The site on this target, an RNA polymerase sigma subunit from Planctomycetota, posed a mixed chemical problem. Its N-terminal helical region interleaves leucines and methionine with arginines, glutamates and amides, so a partner has to cover nonpolar surface while accommodating the charged and polar groups beside it.

Target sequence: MPAPDELERLRERLMVLGAQQGNREAFSWLIDLYDRRLLYFVRRILGENDAALDVVQSVWLHVHRKLGKLKSPDAFRVWLYRIAHDQAVTELRRKSTRAAFADDADTSQVEDDANVDSSAFDNAELVHVALRDLSVDHRRVLTLRFLEDMSIEEIAEVIGQGSGTVKSRLHYAKLALRRRIEELTDE

Starting design, a 63-residue minibinder: MKMTFEEIKKGLEAVLKMLEGVAESEKNPKLTKEEKKRNKELRETAWKMAKILLKKLDELIKQ

Here is the predicted structure of the unmutated complex.
């Protein structure tokens, strides 16, 4: 009935175009809209480590330099997440190389500390906990699909893989998520 | 004083057209100093209009 989604799309499009033309308030508005969402996504790739804040800062520096080259304001969100994805994957690879080179065999598994009282467990927290236990490949496609509401084609563009690969990955990621949720709730 | 959703939408679309026009003009690397100054003034005017309209939108959503 009212069209608040249409007006919010116009607002975002306006902010992207303004930021492309040097308006600092528009750029700040985009940071405020996406910063926490990007941090969550980057943490799903890197795991629970403190490099994620540095990666997100680096993403915004890259965006600041390259936003003027984005041809369509409507492509901003997918383009933003592609940059975040690529930088997070680069950091993940760097940490793997450093760990192997350091000859530090401290491969302590992340200990599963179920701090959640099972009688107070809610659906959002259940999904967040279940996501933690999935592979990086599953976590990233599920986050993009369900928290960012991206289509298969948009996810494919973000992670740089074919739509068929993304469709298959998402299928198996959903199954893995469901199985993990069932394990957490059967207890 | 109070604007409708449709009036705000039309205003924001007009601001978008102004900014898109400036962006199209600036694809020309041979812009004169006068054209660059006009584009800067148009961007400033467009953004000032946008801030007013977005404030009105936020007030309407609160209702």
């Amino acid at each position: 009935m009212p069209a608040p989604d249409e007006l919010e799309r116009l607002r975002e499009r306006l902010m992207v175009l303004g930021a492309q033309q040097g308006n600092r308030e528009a750029f700040s508005w985009l940071i405020d809209l996406y910063d926490r969402r990007l941090l969550y996504f980057v943490r799903r790739i890197l795991g629970e480590n403190d490099a994620a804040l540095d990666v997100v800062q680096s993403v915004w520096l890259h965006v600041h330099r390259k936003l003027g080259k984005l041809k369509s304001p409507d492509a901003f969100r997918v383009w933003l997440y592609r940059i975040a994805h690529d930088q997070a994957v680069t950091e993940l690879r760097r940490k793997s190389t450093r760990a192997a080179f350091a000859d530090d065999a401290d491969t302590s598994q992340v200990e599963d500390d179920a701090n959640v009282d099972s009688s107070a467990f809610d659906n959002a927290e259940l999904v967040h906990v279940a996501l933690r236990d999935l592979s990086v490949d599953h976590r990233r496609v599920l986050t993009l699909r369900f928290l960012e509401d991206m289509s298969i084609e948009e996810i494919a563009e973000v992670i740089g893989q074919g739509s068929g690969t993304v469709k298959s990955r998402l299928h198996y990621a959903k199954l893995a998520l469901r199985r993990r949720i069932e394990e957490l709730t059967d207890e | 004083m109070k604007m409708t959703f449709e009036e705000i939408k039309k205003g924001l679309e007009a601001v978008l057209k102004m900014l898109e026009g400036v962006a199209e003009s600036e694809k020309n690397p041979k812009l004169t100093k006068e054209e660059k100054k006009r584009n800067k003034e148009l961007r400033e005017t467009a953004w000032k209009m946008a801030k007013i309209l977005l404030k009105k939108l936020d007030e309407l959503i609160k209702q």

All structures and outcomes described here were computed from predictions of the interface, and none was measured.

The starting binder contacted the site with two helices. Helix 1 ran from the target's N-terminus past L7, L10, R13, L14 and L17 to Q21, while helix 2 met a strip including target R11, M15, N23, E25 and A26. Each design was made from, and compared with, the best one so far, called the incumbent. All changes were to the binder.

## Design 1: positions 22 and 47

V22->Y replaced a helix 1 valine that grazed target Q21. W47->E replaced a helix 2 tryptophan that lay against target L14, M15, N23 and A26 and hydrogen-bonded to N23. Applied to the incumbent, the pair was predicted to disfavor binding strongly. No reliable pose emerged. Putting a carboxylate on a largely nonpolar patch near target E25 was the likelier cause, although the changes were not separated.

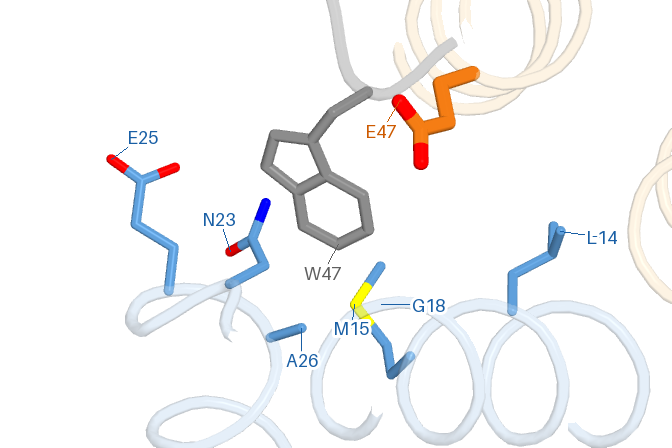
Binder change W47->E near target L14, M15, N23 and A26, with the old side chain gray, the new one orange and target residues blue. In every panel, a dashed line is a polar contact in that particular model; a bond that most other predictions lack is treated as absent in the text.

## Design 2: position 16

L16->H altered a helix 1 leucine that rested on target R13 and L14. With it in place, the modelled binder plausibly bound worse. The histidine contacted target L10, R13 and L14 and hydrogen-bonded to the backbone of L10 and L14, while binder E13 lost its contact with L10. The new bonds may not have repaid the cost of burying a polar ring with no negative charge to offer target R13.

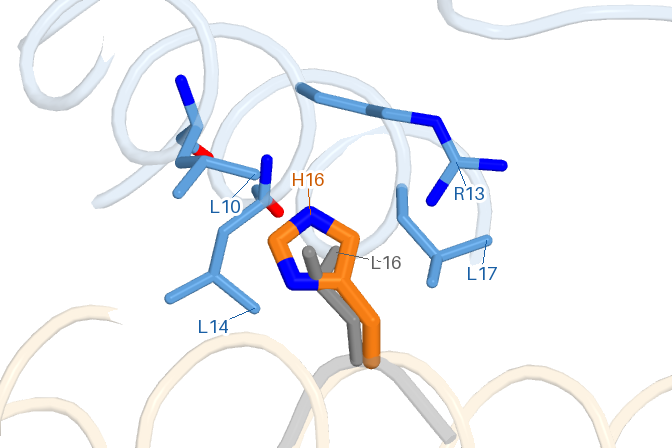
Binder change L16->H beside target L10, R13, L14 and L17.

## Design 3: positions 5, 20, 43 and 51

F5->W, E20->W, R43->F and K51->Y were made together. Binder F5 had touched target P2 and L7, and R43 had touched Q21; binder E20 and K51 had formed salt bridges with target R13 and E25, respectively. The target was predicted to find this a looser partner. The pose was uncertain, and the loss could not be assigned among the added bulk and the removed charges.

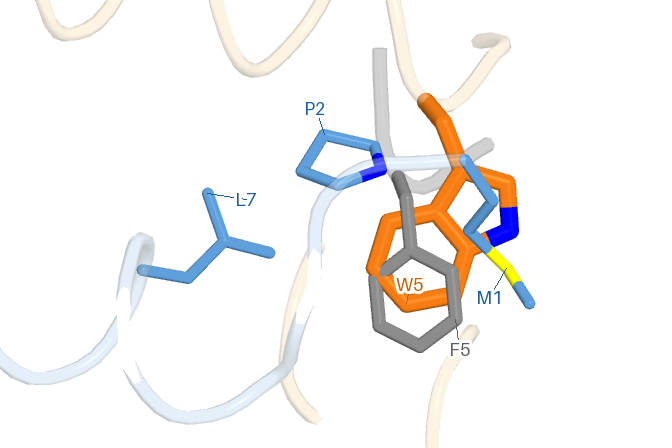
Binder change F5->W near target M1, P2 and L7.

## Design 4: position 54

L54->K replaced a helix 2 leucine that leaned on target R11. With lysine installed, the binder was expected to be inferior. The lysine contacted target W29 instead, while binder V15 gained contact with target L14 and binder L57 with R11. Leucine can cover the hydrocarbon stem of an arginine, whereas lysine was probably repelled by its charge.

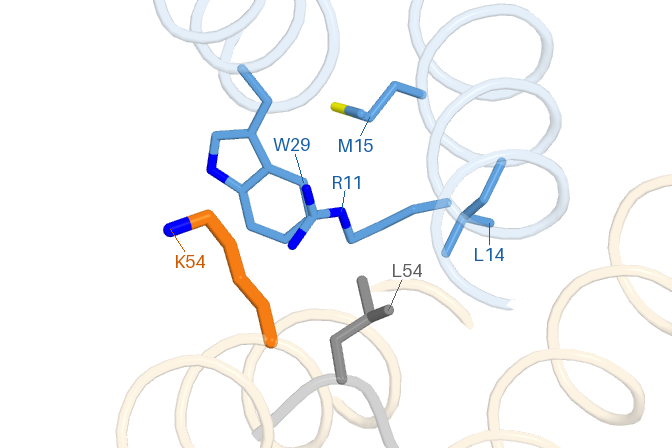
Binder change L54->K with target R11, L14, M15 and W29.

## Design 5: position 54

L54->E put an acid in place of the same leucine on target R11. The change was computed to be roughly binding-neutral, and the incumbent stayed. The binder adopted a different pose, in which the glutamate lay against target L10 and did not pair with R11. The tie therefore did not show that glutamate could fill the leucine's original role.

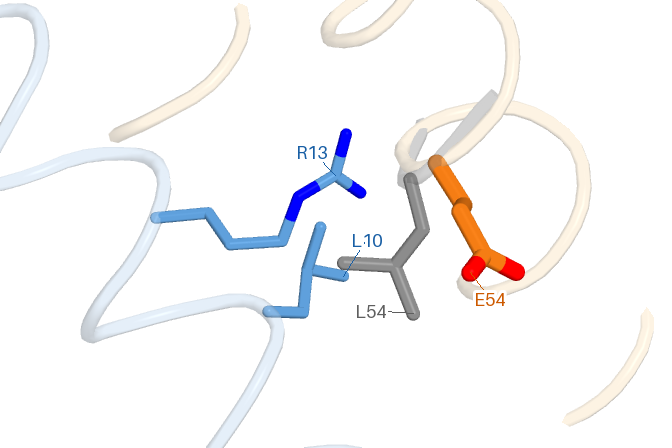
Binder change L54->E near target L10 and R13, with the old binder overlaid on the new pose.

## Design 6: positions 20 and 47

E20->A removed the salt bridge to target R13, and W47->L replaced the ring on target L14, M15, N23 and A26. The resulting binder was predicted to bind far worse, and it could not be placed with confidence. Neither change was isolated, but together with design 1 this suggested that position 47 needed tryptophan's broad face as well as its hydrophobicity.

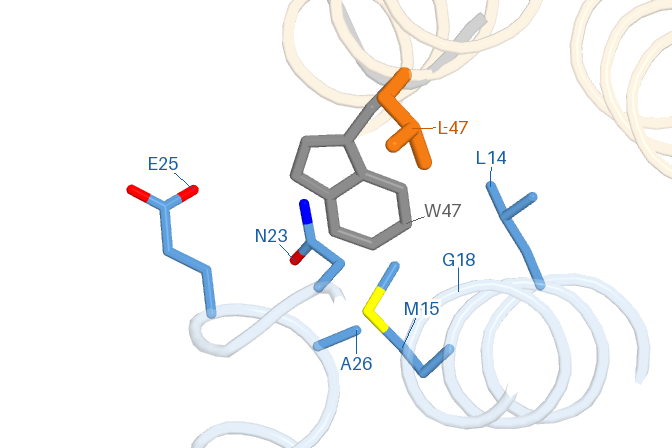
Binder change W47->L near target L14, M15, N23 and A26.

## Design 7: positions 19 and 51

L19->F altered a helix 1 leucine that contacted target L17 and Q21, with a backbone hydrogen bond to the latter. K51->A removed the lysine paired with target E25. The model made this a looser partner for the target. The phenylalanine lay on target L14 and L17, the alanine made no lasting contact, and binder L12 reached target L14. The added nonpolar contact apparently did not offset losing Q21, E25 or both.

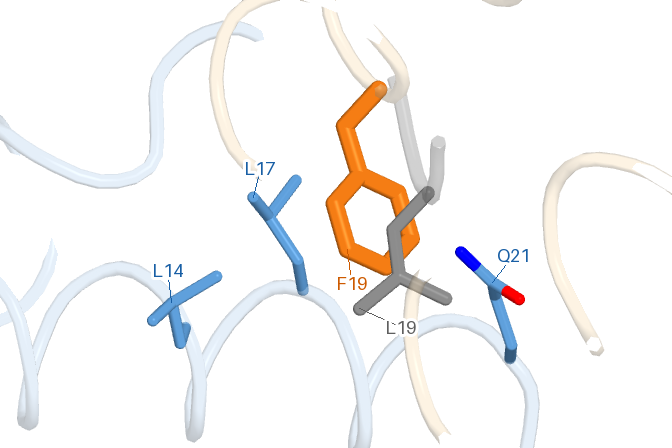
Binder change L19->F beside target L14, L17 and Q21.

## Design 8: position 19

L19->V shortened the leucine that met target L17 and Q21, with no other change. This binder was predicted to be inferior, and its pose was unresolved. Valine is β-branched and less favorable in a helix, so reduced reach or a disturbed local backbone could have been responsible.

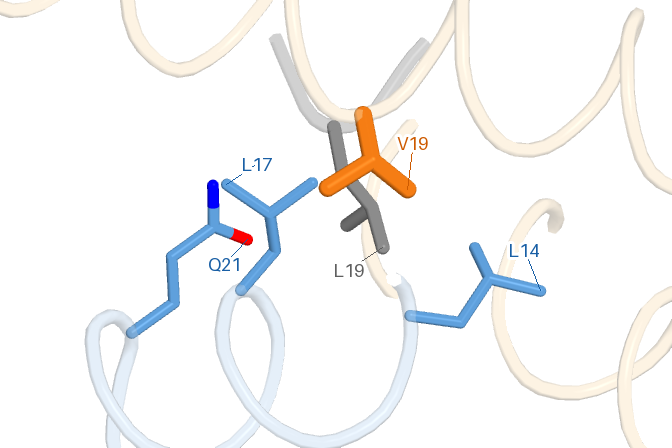
Binder change L19->V near target L14, L17 and Q21.

## Design 9: positions 9, 15, 20 and 57

K9->D, V15->I, E20->R and L57->V were combined. Binder K9 had contacted target E6 and L7, forming a salt bridge with E6. Binder V15 had brushed target L14, E20 had paired with R13, and L57 had rested on L7. The set was computed to disfavor binding.

The pose shifted. Binder D9 paired with target R13, I15 grazed L17, V57 met L10 and R11, and R20 had no stable partner. Binder F5 and I8 gained target L10 and binder L12 gained R13, while binder E13 and L16 lost their contacts. The charge reversals may have drawn helix 1 out of register.

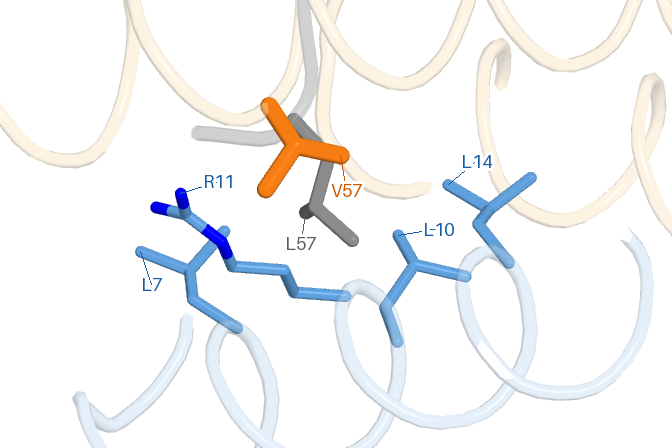
Binder change L57->V near target L7, L10, R11 and L14, with the old binder overlaid on the new pose.

## Design 10: position 20

E20->I exchanged the glutamate paired with target R13 for a branched hydrocarbon. In the model, the binder plausibly bound about the same, and the change was not kept. The isoleucine and binder L16 both gained contact with target L17. The salt bridge thus appeared replaceable, perhaps because nonpolar packing made up for it.

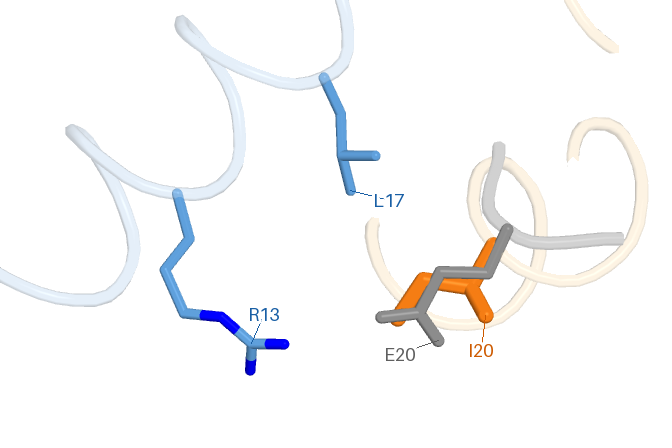
Binder change E20->I beside target R13 and L17.

## Design 11: positions 5 and 19

F5->M replaced the ring on target P2 and L7, and L19->Y replaced the leucine on target L17 and Q21. The target was expected to hold this partner more loosely. The methionine retained only P2. The tyrosine touched target L14, L17 and Q21 without the backbone hydrogen bond, and binder L12 and V15 gained L14. Losing either the L7 contact or that bond could have outweighed the gains.

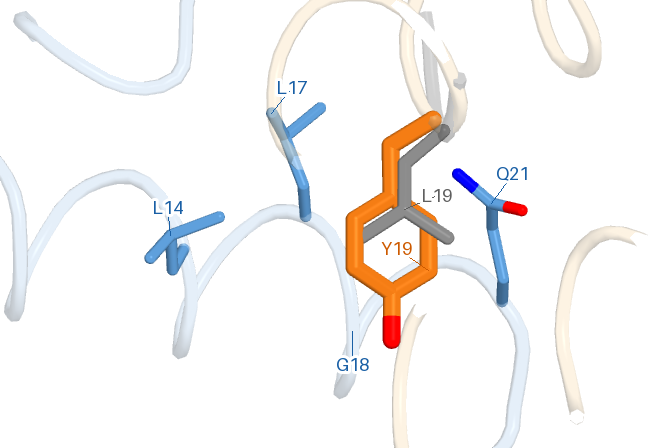
Binder change L19->Y with target L14, L17, G18 and Q21.

## Design 12: position 16

L16->E placed an acid where leucine had rested on target R13 and L14. With it installed, the binder was predicted to be superior, and it became the incumbent. The glutamate formed a salt bridge with target R13 and contacted L14 and L17, while binder L12 gained L14. Its methylenes probably preserved some of leucine's packing while its carboxylate supplied the countercharge that histidine had lacked.

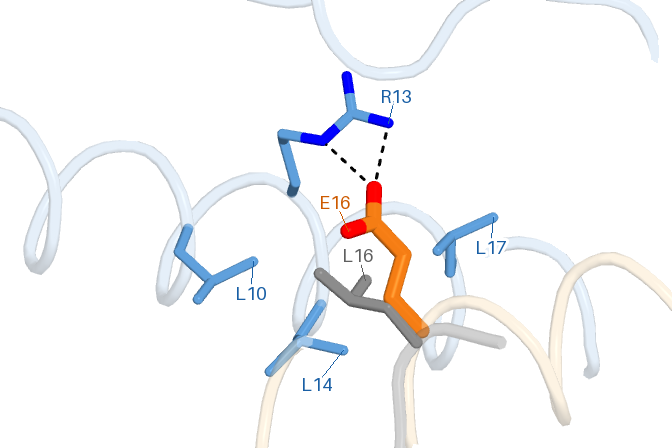
Binder change L16->E beside target L10, R13, L14 and L17.

## Design 13: positions 6, 16, 20 and 47

E6->R, E16->K, E20->G and W47->I were made together. In the incumbent, binder E6 grazed target P2, E16 paired with R13 and touched L14 and L17, E20 lay on L17, and W47 covered M15, N23 and A26. The combination was predicted to disfavor binding. The pose differed, and none of the new residues kept a stable target contact. A lysine facing target R13 and the missing tryptophan were both plausible causes.

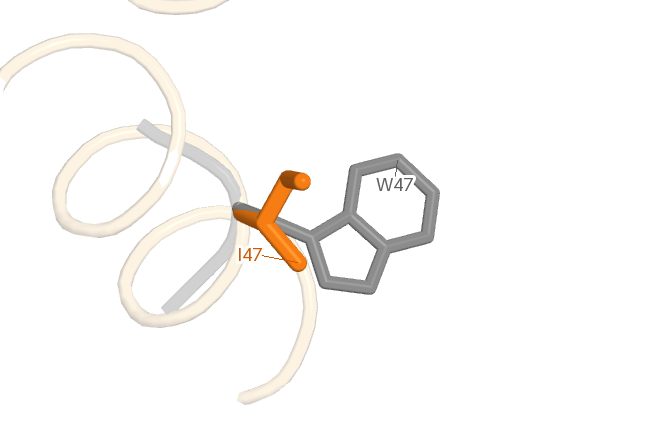
Binder change W47->I, with the old binder overlaid on the new pose and no target residue close enough to draw.

## Design 14: positions 5 and 22

F5->M replaced a ring that now touched target M1, P2 and L7, and V22->A trimmed the valine at the edge of target Q21. The modelled binder plausibly bound worse. The methionine again reached only P2, which binder E6 also contacted, and the alanine had no lasting contact. As in design 11, this pointed to a benefit from a ring at position 5, without isolating it.

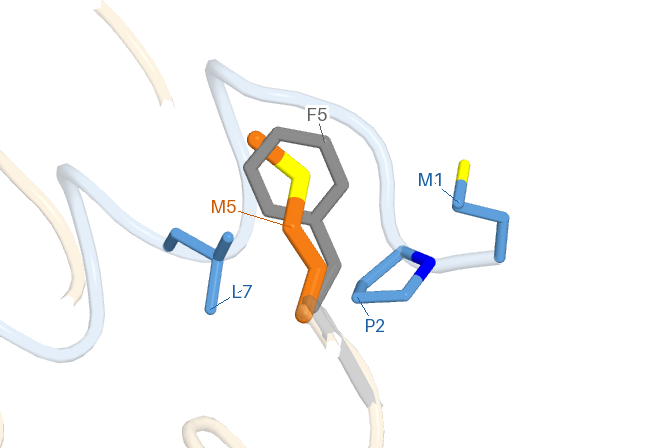
Binder change F5->M near target M1, P2 and L7.

## Design 15: positions 5 and 57

F5->Y added a hydroxyl to the ring on target M1, P2 and L7, and L57->F enlarged the helix 2 residue on target L7. The target was predicted to find this a tighter partner, and both changes entered the incumbent. The tyrosine contacted target A3 and L7 and hydrogen-bonded to the A3 backbone. The phenylalanine spanned target L7, E8 and R11. Either the new bond or the wider coverage could have produced the gain.

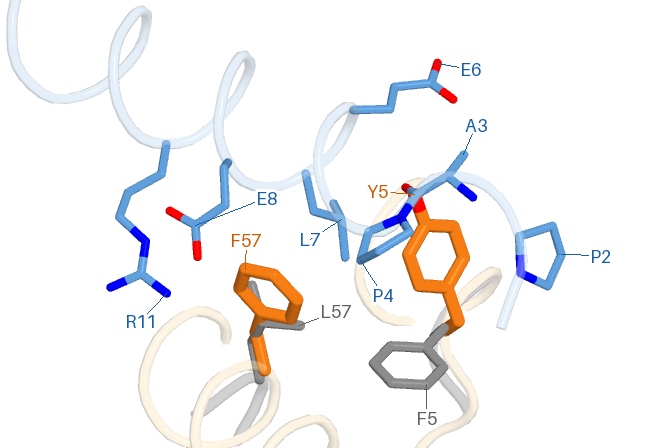
Binder changes F5->Y and L57->F with target A3, L7, E8 and R11.

## Design 16: positions 5, 19, 57 and 60

Y5->F, L19->H, F57->A and L60->I were combined. Binder Y5 had engaged target A3 and L7, L19 had held L17 and Q21, F57 had covered L7, E8 and R11, and L60 had skimmed M1. This binder was expected to be markedly inferior, and no dependable pose was found. The incumbent had managed with phenylalanine at position 5 before, so stripping position 57 and making position 19 polar were the stronger suspects.

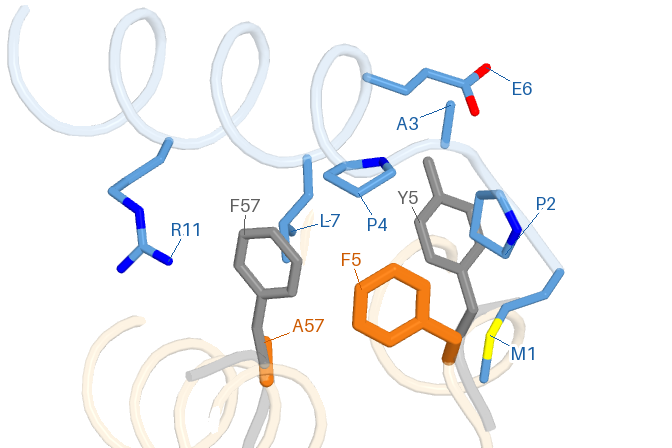
Binder changes Y5->F and F57->A near target A3, L7 and R11.

## Design 17: positions 15, 40, 61 and 62

V15->A, K40->E, I61->K and K62->A were made together. Binder V15 had brushed target L14, I61 had brushed target E8, and neither lysine had a stable target contact. Applied to the incumbent, the set was predicted to favor binding, and all of it was kept.

Binder K61 formed a salt bridge with target E8, despite lying near the like charge of R11, and binder R43 gained a hydrogen bond to target Q21. Binder A15 still grazed L14, while E40 and A62 stayed clear of the target. The new salt bridge was the most direct explanation, but it was not tested alone.

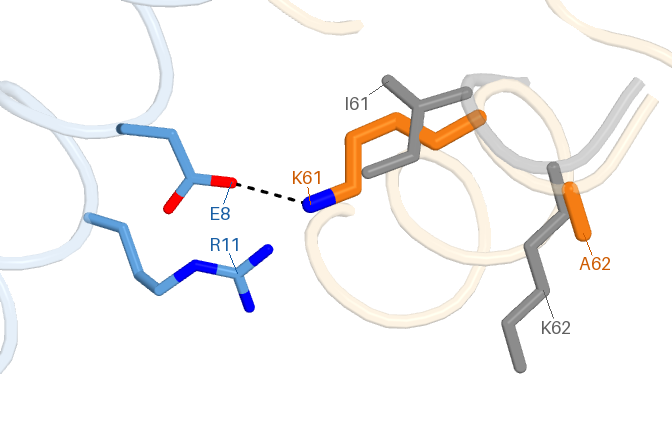
Binder changes I61->K and K62->A with target E8 and R11.

## The resulting binder

Design 17 was the best overall, with a confidently modelled interface and far better predicted binding than the start. It carried F5->Y, V15->A, L16->E, K40->E, L57->F, I61->K and K62->A.

Final sequence: MKMTYEEIKKGLEAAEKMLEGVAESEKNPKLTKEEKKRNEELRETAWKMAKILLKKFDELKAQ

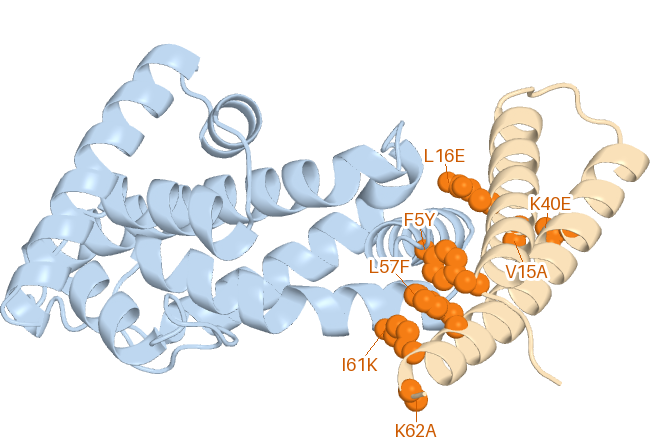
The final complex, with the target pale blue, the binder pale orange and side chains that differ from the start shown as orange spheres.

## What the target wanted from a binder

The predictions favored nonpolar coverage bordered by matched charges. On binder helix 2, they favored tryptophan at 47 over target M15, G18, N23 and A26, leucine at 54 against R11, and phenylalanine at 57 across L7, E8 and R11. On helix 1, they favored leucine at 19 by target L17 and Q21, supported by binder I8 and L12 on the target's other leucines. Tyrosine at 5 rested on target A3 and P4 in the final model, although its hydrogen bond did not persist.

The clearest single gain came from glutamate at binder position 16, opposite target R13. The favored design also paired binder K9, K51, D58 and K61 with target E6, E25, R11 and E8, respectively, and binder R43 with Q21, though none of these was tested alone. Position 20 accepted either glutamate or isoleucine.

The predictions argued against histidine at 16, valine at 19 and lysine at 54. On the weaker evidence of combined changes, they also argued against replacing W47, putting rings at 19 or lysine at 16, dropping the ring at 5, and shrinking position 57.